Nanobody mutations at a tryptophan-bearing surface of a VapC family toxin

A tryptophan, set in a helix among aliphatic and acidic neighbours, was the most distinctive residue of the site studied here. The target was a VapC family toxin of a type II toxin-antitoxin system from Verrucomicrobiota, and the binder was a nanobody of 113 residues. All structures and outcomes were computed rather than measured, with each mutation judged by how a structure prediction model scored the interface.

Target sequence: MTVVLDTNAYSEWVRDGLWAEEIETATLLVIPAPVLGELRDGFLKGTRAAMNEKVLSALLESTMVAVASIGESTTHHYARFKNELRKMGKPIPTNDIWIAAIAHEVGGILLTSDAHFKYLPQVKTKLR

Starting nanobody: QVQLQESGGGLVQPGGSLRLSCAASGTISSLYNMGWYRQAPGKERELVASILSLDIKVYAESVEGRFTISRDNVKNTLYLQMNSLKPEDTAMYYCRDIETDSWGQGTQVTVSS

Predicted starting complex, target first:
Amino acid sequence: MTVVLDTNAYSEWVRDGLWAEEIETATLLVIPAPVLGELRDGFLKGTRAAMNEKVLSALLESTMVAVASIGESTTHHYARFKNELRKMGKPIPTNDIWIAAIAHEVGGILLTSDAHFKYLPQVKTKLR
Amino acid sequence: QVQLQESGGGLVQPGGSLRLSCAASGTISSLYNMGWYRQAPGKERELVASILSLDIKVYAESVEGRFTISRDNVKNTLYLQMNSLKPEDTAMYYCRDIETDSWGQGTQVTVSS
Repeated sequence: MTVVLDTNAYSEWVRDGLWAEEIETATLLVIPAPVLGELRDGFLKGTRAAMNEKVLSALLESTMVAVASIGESTTHHYARFKNELRKMGKPIPTNDIWIAAIAHEVGGILLTSDAHFKYLPQVKTKLR
Repeated sequence: QVQLQESGGGLVQPGGSLRLSCAASGTISSLYNMGWYRQAPGKERELVASILSLDIKVYAESVEGRFTISRDNVKNTLYLQMNSLKPEDTAMYYCRDIETDSWGQGTQVTVSS
């Protein structure tokens, strides 16, 4: 089973142990590149950047973990999702749309505490 | 609720070794993220080492290379192997299950000549 983390799910896992079973039992854990960017931006704002980077780097070294980039095919999912959200009057942050597009493209289950993703029912989610 | 019991502390000379154990009992459904913390007198409790999902191990800089965290999922036991101990490692050591925020009672480690 392919599992995808959003930014808050990663942080909840490290800090609070939330998602720990889903991460342990996944066949493949996918980290969207926008999630990495948000995490590293947050690390630079805080006082524990070196330790936070060590934790993230250790995860990325696992053979069960892959980083998913934004590719040309990803842009089609992004555009469709953004237009659907606009028609509903339910805009969400741009990075969340990219995260959703990546999760959909890889066929993974997005782990999230953000109810925004319910507006995109074609994206498989586990919401907490 | 998970219940945690630390053991293995004691008095040791500088350069010595100790192995701490943390036995988990009760509701044992999610021991994927666990850690060792320590508190010296007059100081705040600090992370020493943690073990997360996928067996990812994280160490405080002050103990890296000297301490090793491990677990035995059959015995539901978390370990901390402490080598090359220094007087500054003197503290009460606590085991924690991160998901439930459950803590043991602690075991004292004293490094003194």

Residues were numbered sequentially along each chain, without an antibody numbering scheme. In the starting model, the nanobody's CDR2 lay against target W13 and the nearby I23, E24, M51, V55, A58 and L59. CDR1 met target W13, G17, A20, E21 and E24, while CDR3 reached target D16 and G17. Framework residue E64 formed a salt bridge with target K54. Every mutation was made in the nanobody, on the best design so far, and each mutant was compared with that design.

1. With L54→Y in CDR2, predicted affinity fell sharply. The leucine had rested against target I23 and E24, with its backbone hydrogen-bonded to E24. The mutant could not be placed reliably on the target, so its contacts were unknown. A long, rigid phenol may have fitted poorly where a compact aliphatic side chain had lain.

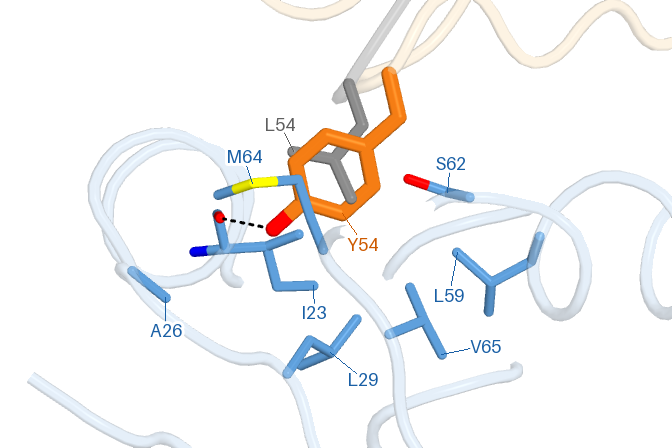
L54→Y near target I23, L29, L59 and M64, with the old side chain in gray, the new one in orange and target residues in blue. Each close-up shows one of several predicted models, with close polar atoms joined by dashes; the text goes by what most predictions agree on, which may be fewer bonds.

2. Y32→G in CDR1 had a strongly negative predicted effect. The tyrosine had covered target A20, E21 and E24, and without it the model found no dependable binding arrangement. Glycine offers no side chain to cover that patch and also loosens the backbone, either of which could have contributed.

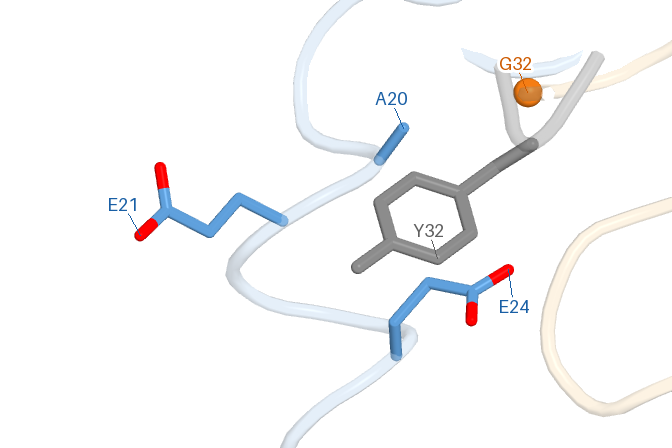
Y32→G beside target A20, E21 and E24.

3. The CDR2 mutant I56→Y was far inferior by the score. The isoleucine had sat against target W13, A58 and L59, a nonpolar group well suited to a hydrocarbon side chain. No trustworthy complex emerged with tyrosine, whose ring and hydroxyl may have matched that space badly.

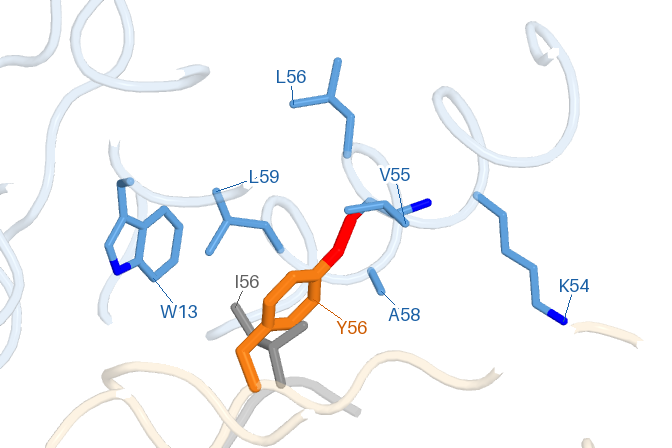
I56→Y among target W13, V55, A58 and L59.

4. Predicted affinity also fell steeply for I56→L. Leucine touched the same target residues as isoleucine, W13, A58 and L59, so the contacts did not explain the loss. The two side chains are isomers that branch at different carbons. Together with the tyrosine result, this suggested a need for isoleucine's particular shape, beyond hydrophobicity alone.

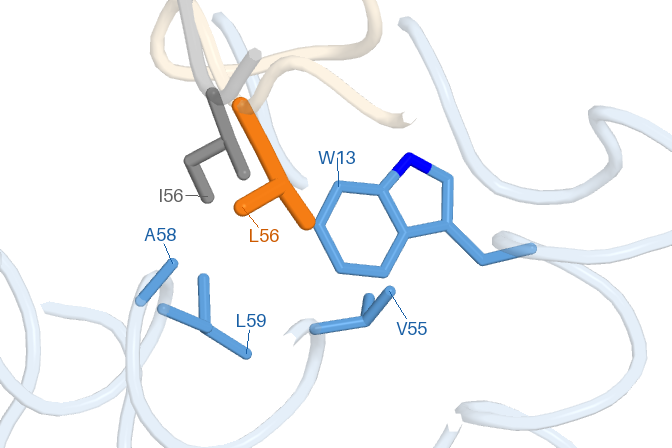
I56→L with target W13, V55, A58 and L59.

5. For S53→Y/V58→I, both in CDR2, the predicted effect was large and negative. The serine had hydrogen-bonded to target W13 and to the backbone of A20, while fitting against W13, I23 and E24. The valine had touched target M51 and V55. The mutant's placement was too uncertain to interpret. Crowding at the enclosed serine position was plausible, but the two mutations could not be judged separately.

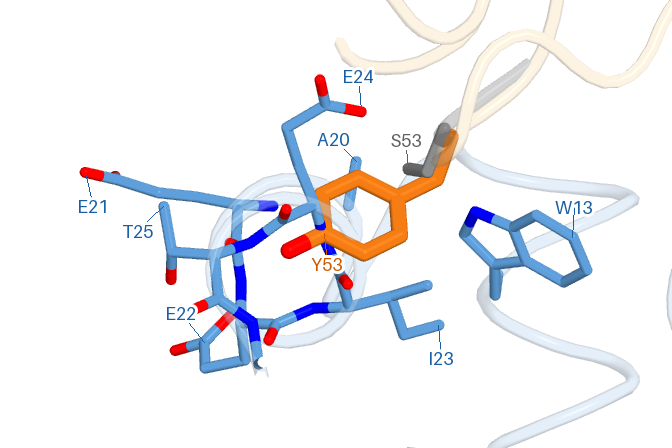
S53→Y, with the mutant laid onto the earlier design's pose, near target W13, A20, I23 and E24.

6. Predicted affinity rose with I98→F/E99→K in CDR3. Previously, I98 had contacted target D16 and E99 had contacted target G17. The new side chains only grazed the target, F98 along V14 to G17 and K99 at D16 and G17, which left the gain without a clear explanation. Exchanging a negative charge for a positive one near an acidic surface may have helped, although neither mutation was tested alone. Both were carried forward.

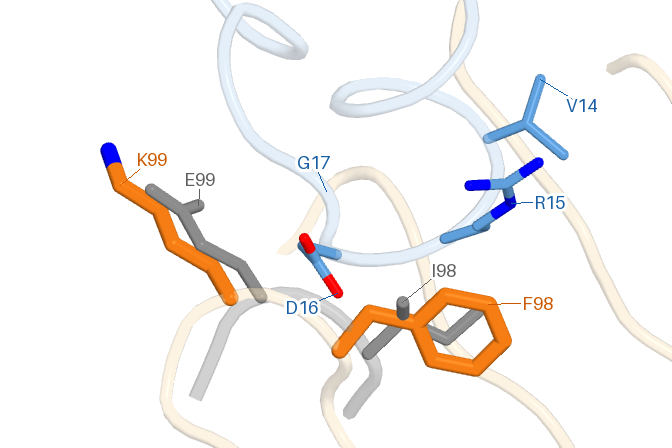
I98→F/E99→K beside target V14, R15, D16 and G17.

7. S53→M proved much inferior by the score. Methionine lacked the serine's hydrogen bonds to target W13 and A20, and lay instead against W13, I23, L59 and M64. The nanobody moved on the target, and its Y32 lost contact with target A20, E21 and E24. New hydrogen bonds from nanobody S30 to target E24 and from nanobody N33 to target W13 did not make up the difference. The original seating probably depended on a small polar side chain here.

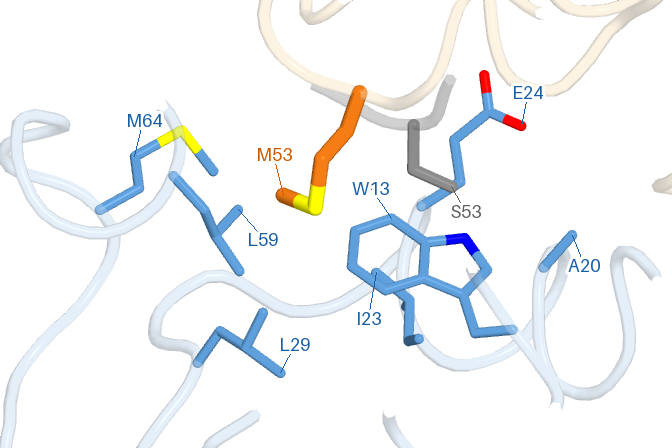
S53→M among target W13, I23, L59 and M64.

8. N33→F in CDR1 brought a large fall in predicted affinity. The asparagine had hydrogen-bonded to the backbone of target W13 and rested against G17. A phenyl ring cannot make that bond and needs more room, which may have been why the model could not settle on a complex.

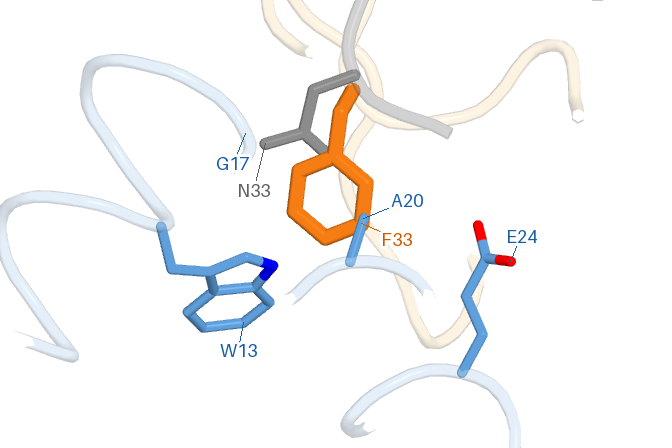
N33→F near target W13, G17 and A20.

9. The predicted effect of L54→G was negative, though less severely than with tyrosine. The backbone hydrogen bond to target E24 survived, but the side-chain contacts with I23 and E24 disappeared. Nanobody I56 gained a contact with target S62. The leucine therefore appeared to supply useful nonpolar contact, while an empty space was better tolerated than an aromatic ring.

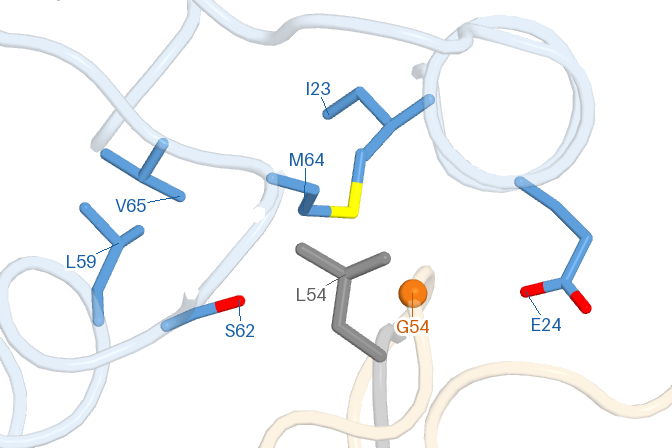
L54→G near target I23, E24 and M64.

10. The double mutant Y32→N/S53→N was inferior by the score. N32 made no persistent contact with the patch the tyrosine had covered, whereas N53 kept hydrogen bonds to target W13 and the backbone of A20. The nanobody nevertheless sat differently. Its N33 lost both the bond to the target W13 backbone and the contact with G17, and its L54 left target I23. Contacts gained with target V14, A20 and M64 did not compensate. Uncovering the patch and enlarging residue 53 could each have mattered.

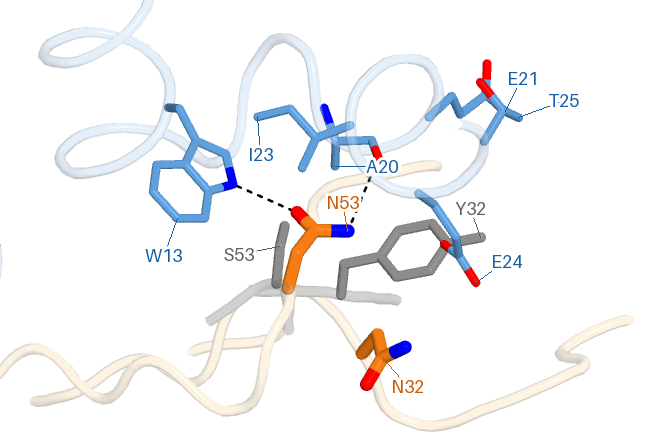
Y32→N/S53→N with target W13, A20, E21, I23 and E24.

11. N33→S had a strongly negative predicted effect. Serine only brushed target W13, G17 and A20, and the hydrogen bond to the W13 backbone was lost. This outcome came despite firmer contacts of nanobody F98 with target D16 and G17 and a new salt bridge from nanobody K99 to target E21. Taken with the phenylalanine mutant, it implied that position 33 needed both the polarity and the reach of asparagine.

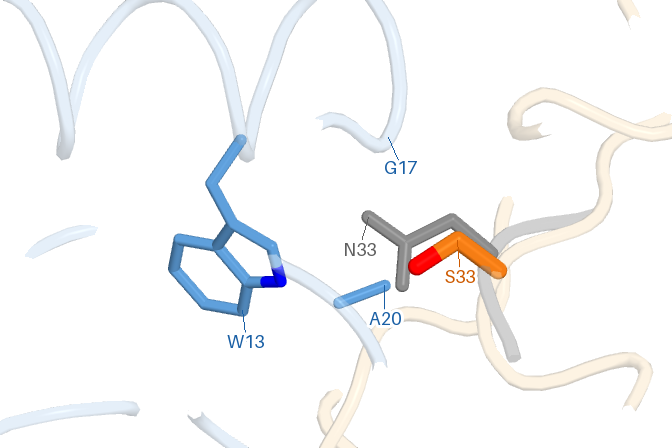
N33→S beside target W13, G17 and A20.

12. Predicted affinity dropped greatly with Y32→R. Arginine lay against target A20, E21 and E24, just as tyrosine had, so the contacts alone did not account for the result. No salt bridge appeared despite the two neighbouring glutamates. The patch may have been better served by cover for its alanine and glutamate methylene groups than by a flexible, charged side chain.

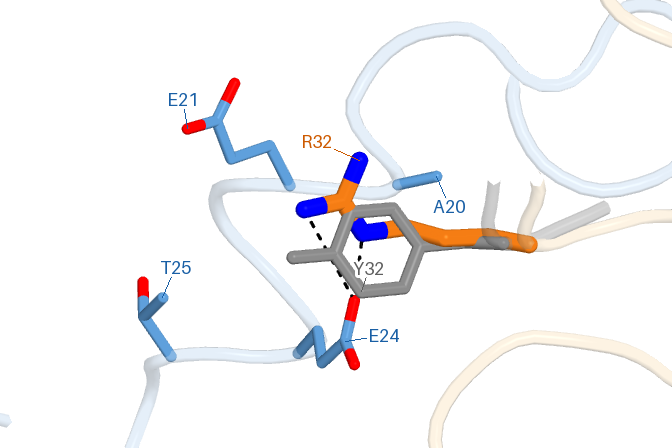
Y32→R against target A20, E21 and E24.

13. Y32→L was superior by the score. Leucine retained the contacts with target A20, E21 and E24. In CDR2, nanobody L54 now also reached target L29 and M64, and nanobody I56 reached target S62. A compact nonpolar residue may have covered the patch while letting the adjacent loop settle closer. This reading agreed with the losses seen for glycine, arginine and the asparagine-containing double mutant. The mutation was kept alongside I98→F/E99→K.

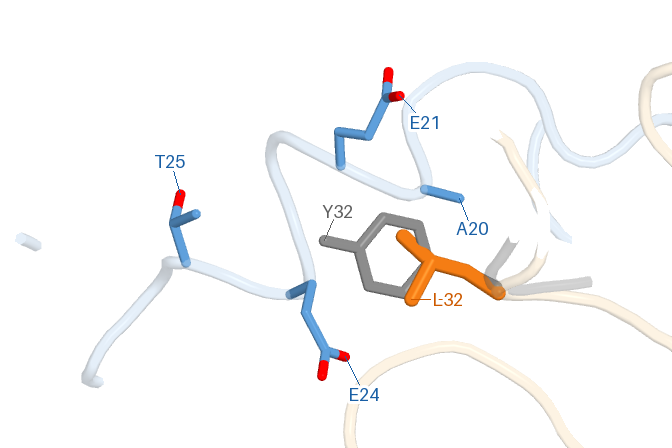
Y32→L against target A20, E21 and E24.

14. With L54→W, predicted affinity fell by a wide margin. Tryptophan preserved the leucine's contacts with target I23, E24, L29 and M64, and added a contact with V65 and hydrogen bonds to the backbone of I23 and E24. However, nanobody S53 lost its contact with target E24, and nanobody I56 lost target S62. The bulky ring may have displaced its neighbours. As with tyrosine, an aromatic residue did poorly here, even though this one made more contacts.

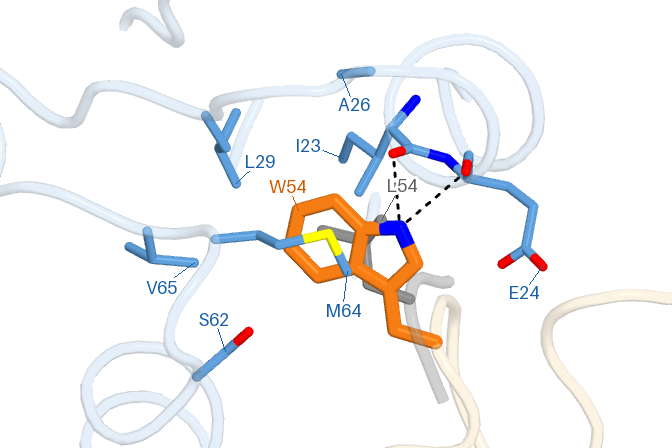
L54→W among target I23, E24, L29, M64 and V65.

15. The predicted effect of I28→G in CDR1 was positive. Neither isoleucine nor glycine made lasting contact with the target, but nanobody S30 gained a hydrogen bond to target E21. The benefit was presumably indirect, with glycine allowing the loop to adjust and bring the serine within reach. The mutation was retained.

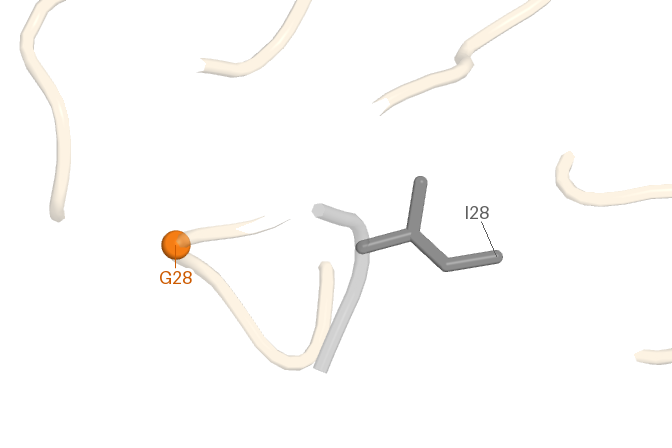
I28→G, with the old nanobody laid onto the new pose and no target residue close enough to be drawn.

The best design overall carried I28→G/Y32→L/I98→F/E99→K. It was far superior to the starting nanobody by the score, and its interface was predicted with confidence. CDR2 was unchanged in sequence, and in the final model nanobody K99 formed a salt bridge with target E21.

Final nanobody: QVQLQESGGGLVQPGGSLRLSCAASGTGSSLLNMGWYRQAPGKERELVASILSLDIKVYAESVEGRFTISRDNVKNTLYLQMNSLKPEDTAMYYCRDFKTDSWGQGTQVTVSS

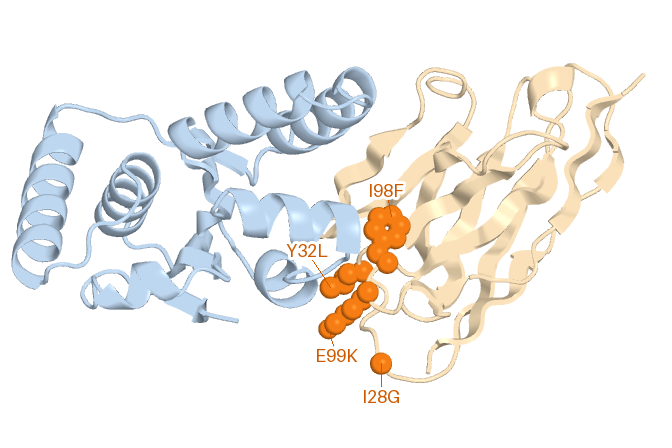
The whole final complex, with the target in pale blue, the nanobody in pale orange and the side chains that differ from the start as orange spheres.

The predictions favored a binder fitted closely around target W13. Asparagine at nanobody position 33 bonded to its backbone, a small polar serine at 53 bonded to both W13 and the A20 backbone, and isoleucine at 56 lay against W13, A58 and L59. Leucine was preferred on either side, at 32 over target A20, E21 and E24 and at 54 against target I23, E24, L29 and M64. Nanobody L52, V58 and E64 completed the interface but were never varied alone. At the edge, the predictions favored glycine at 28 and the F98/K99 pair, with S30 and K99 engaging target E21. They disfavored aromatic replacements at 33, 54 and 56, bulk at 53, glycine at 32 or 54, and arginine at 32. Even the modest exchanges N33→S and I56→L were predicted to be costly, so exact length and shape appeared to matter as much as chemical class.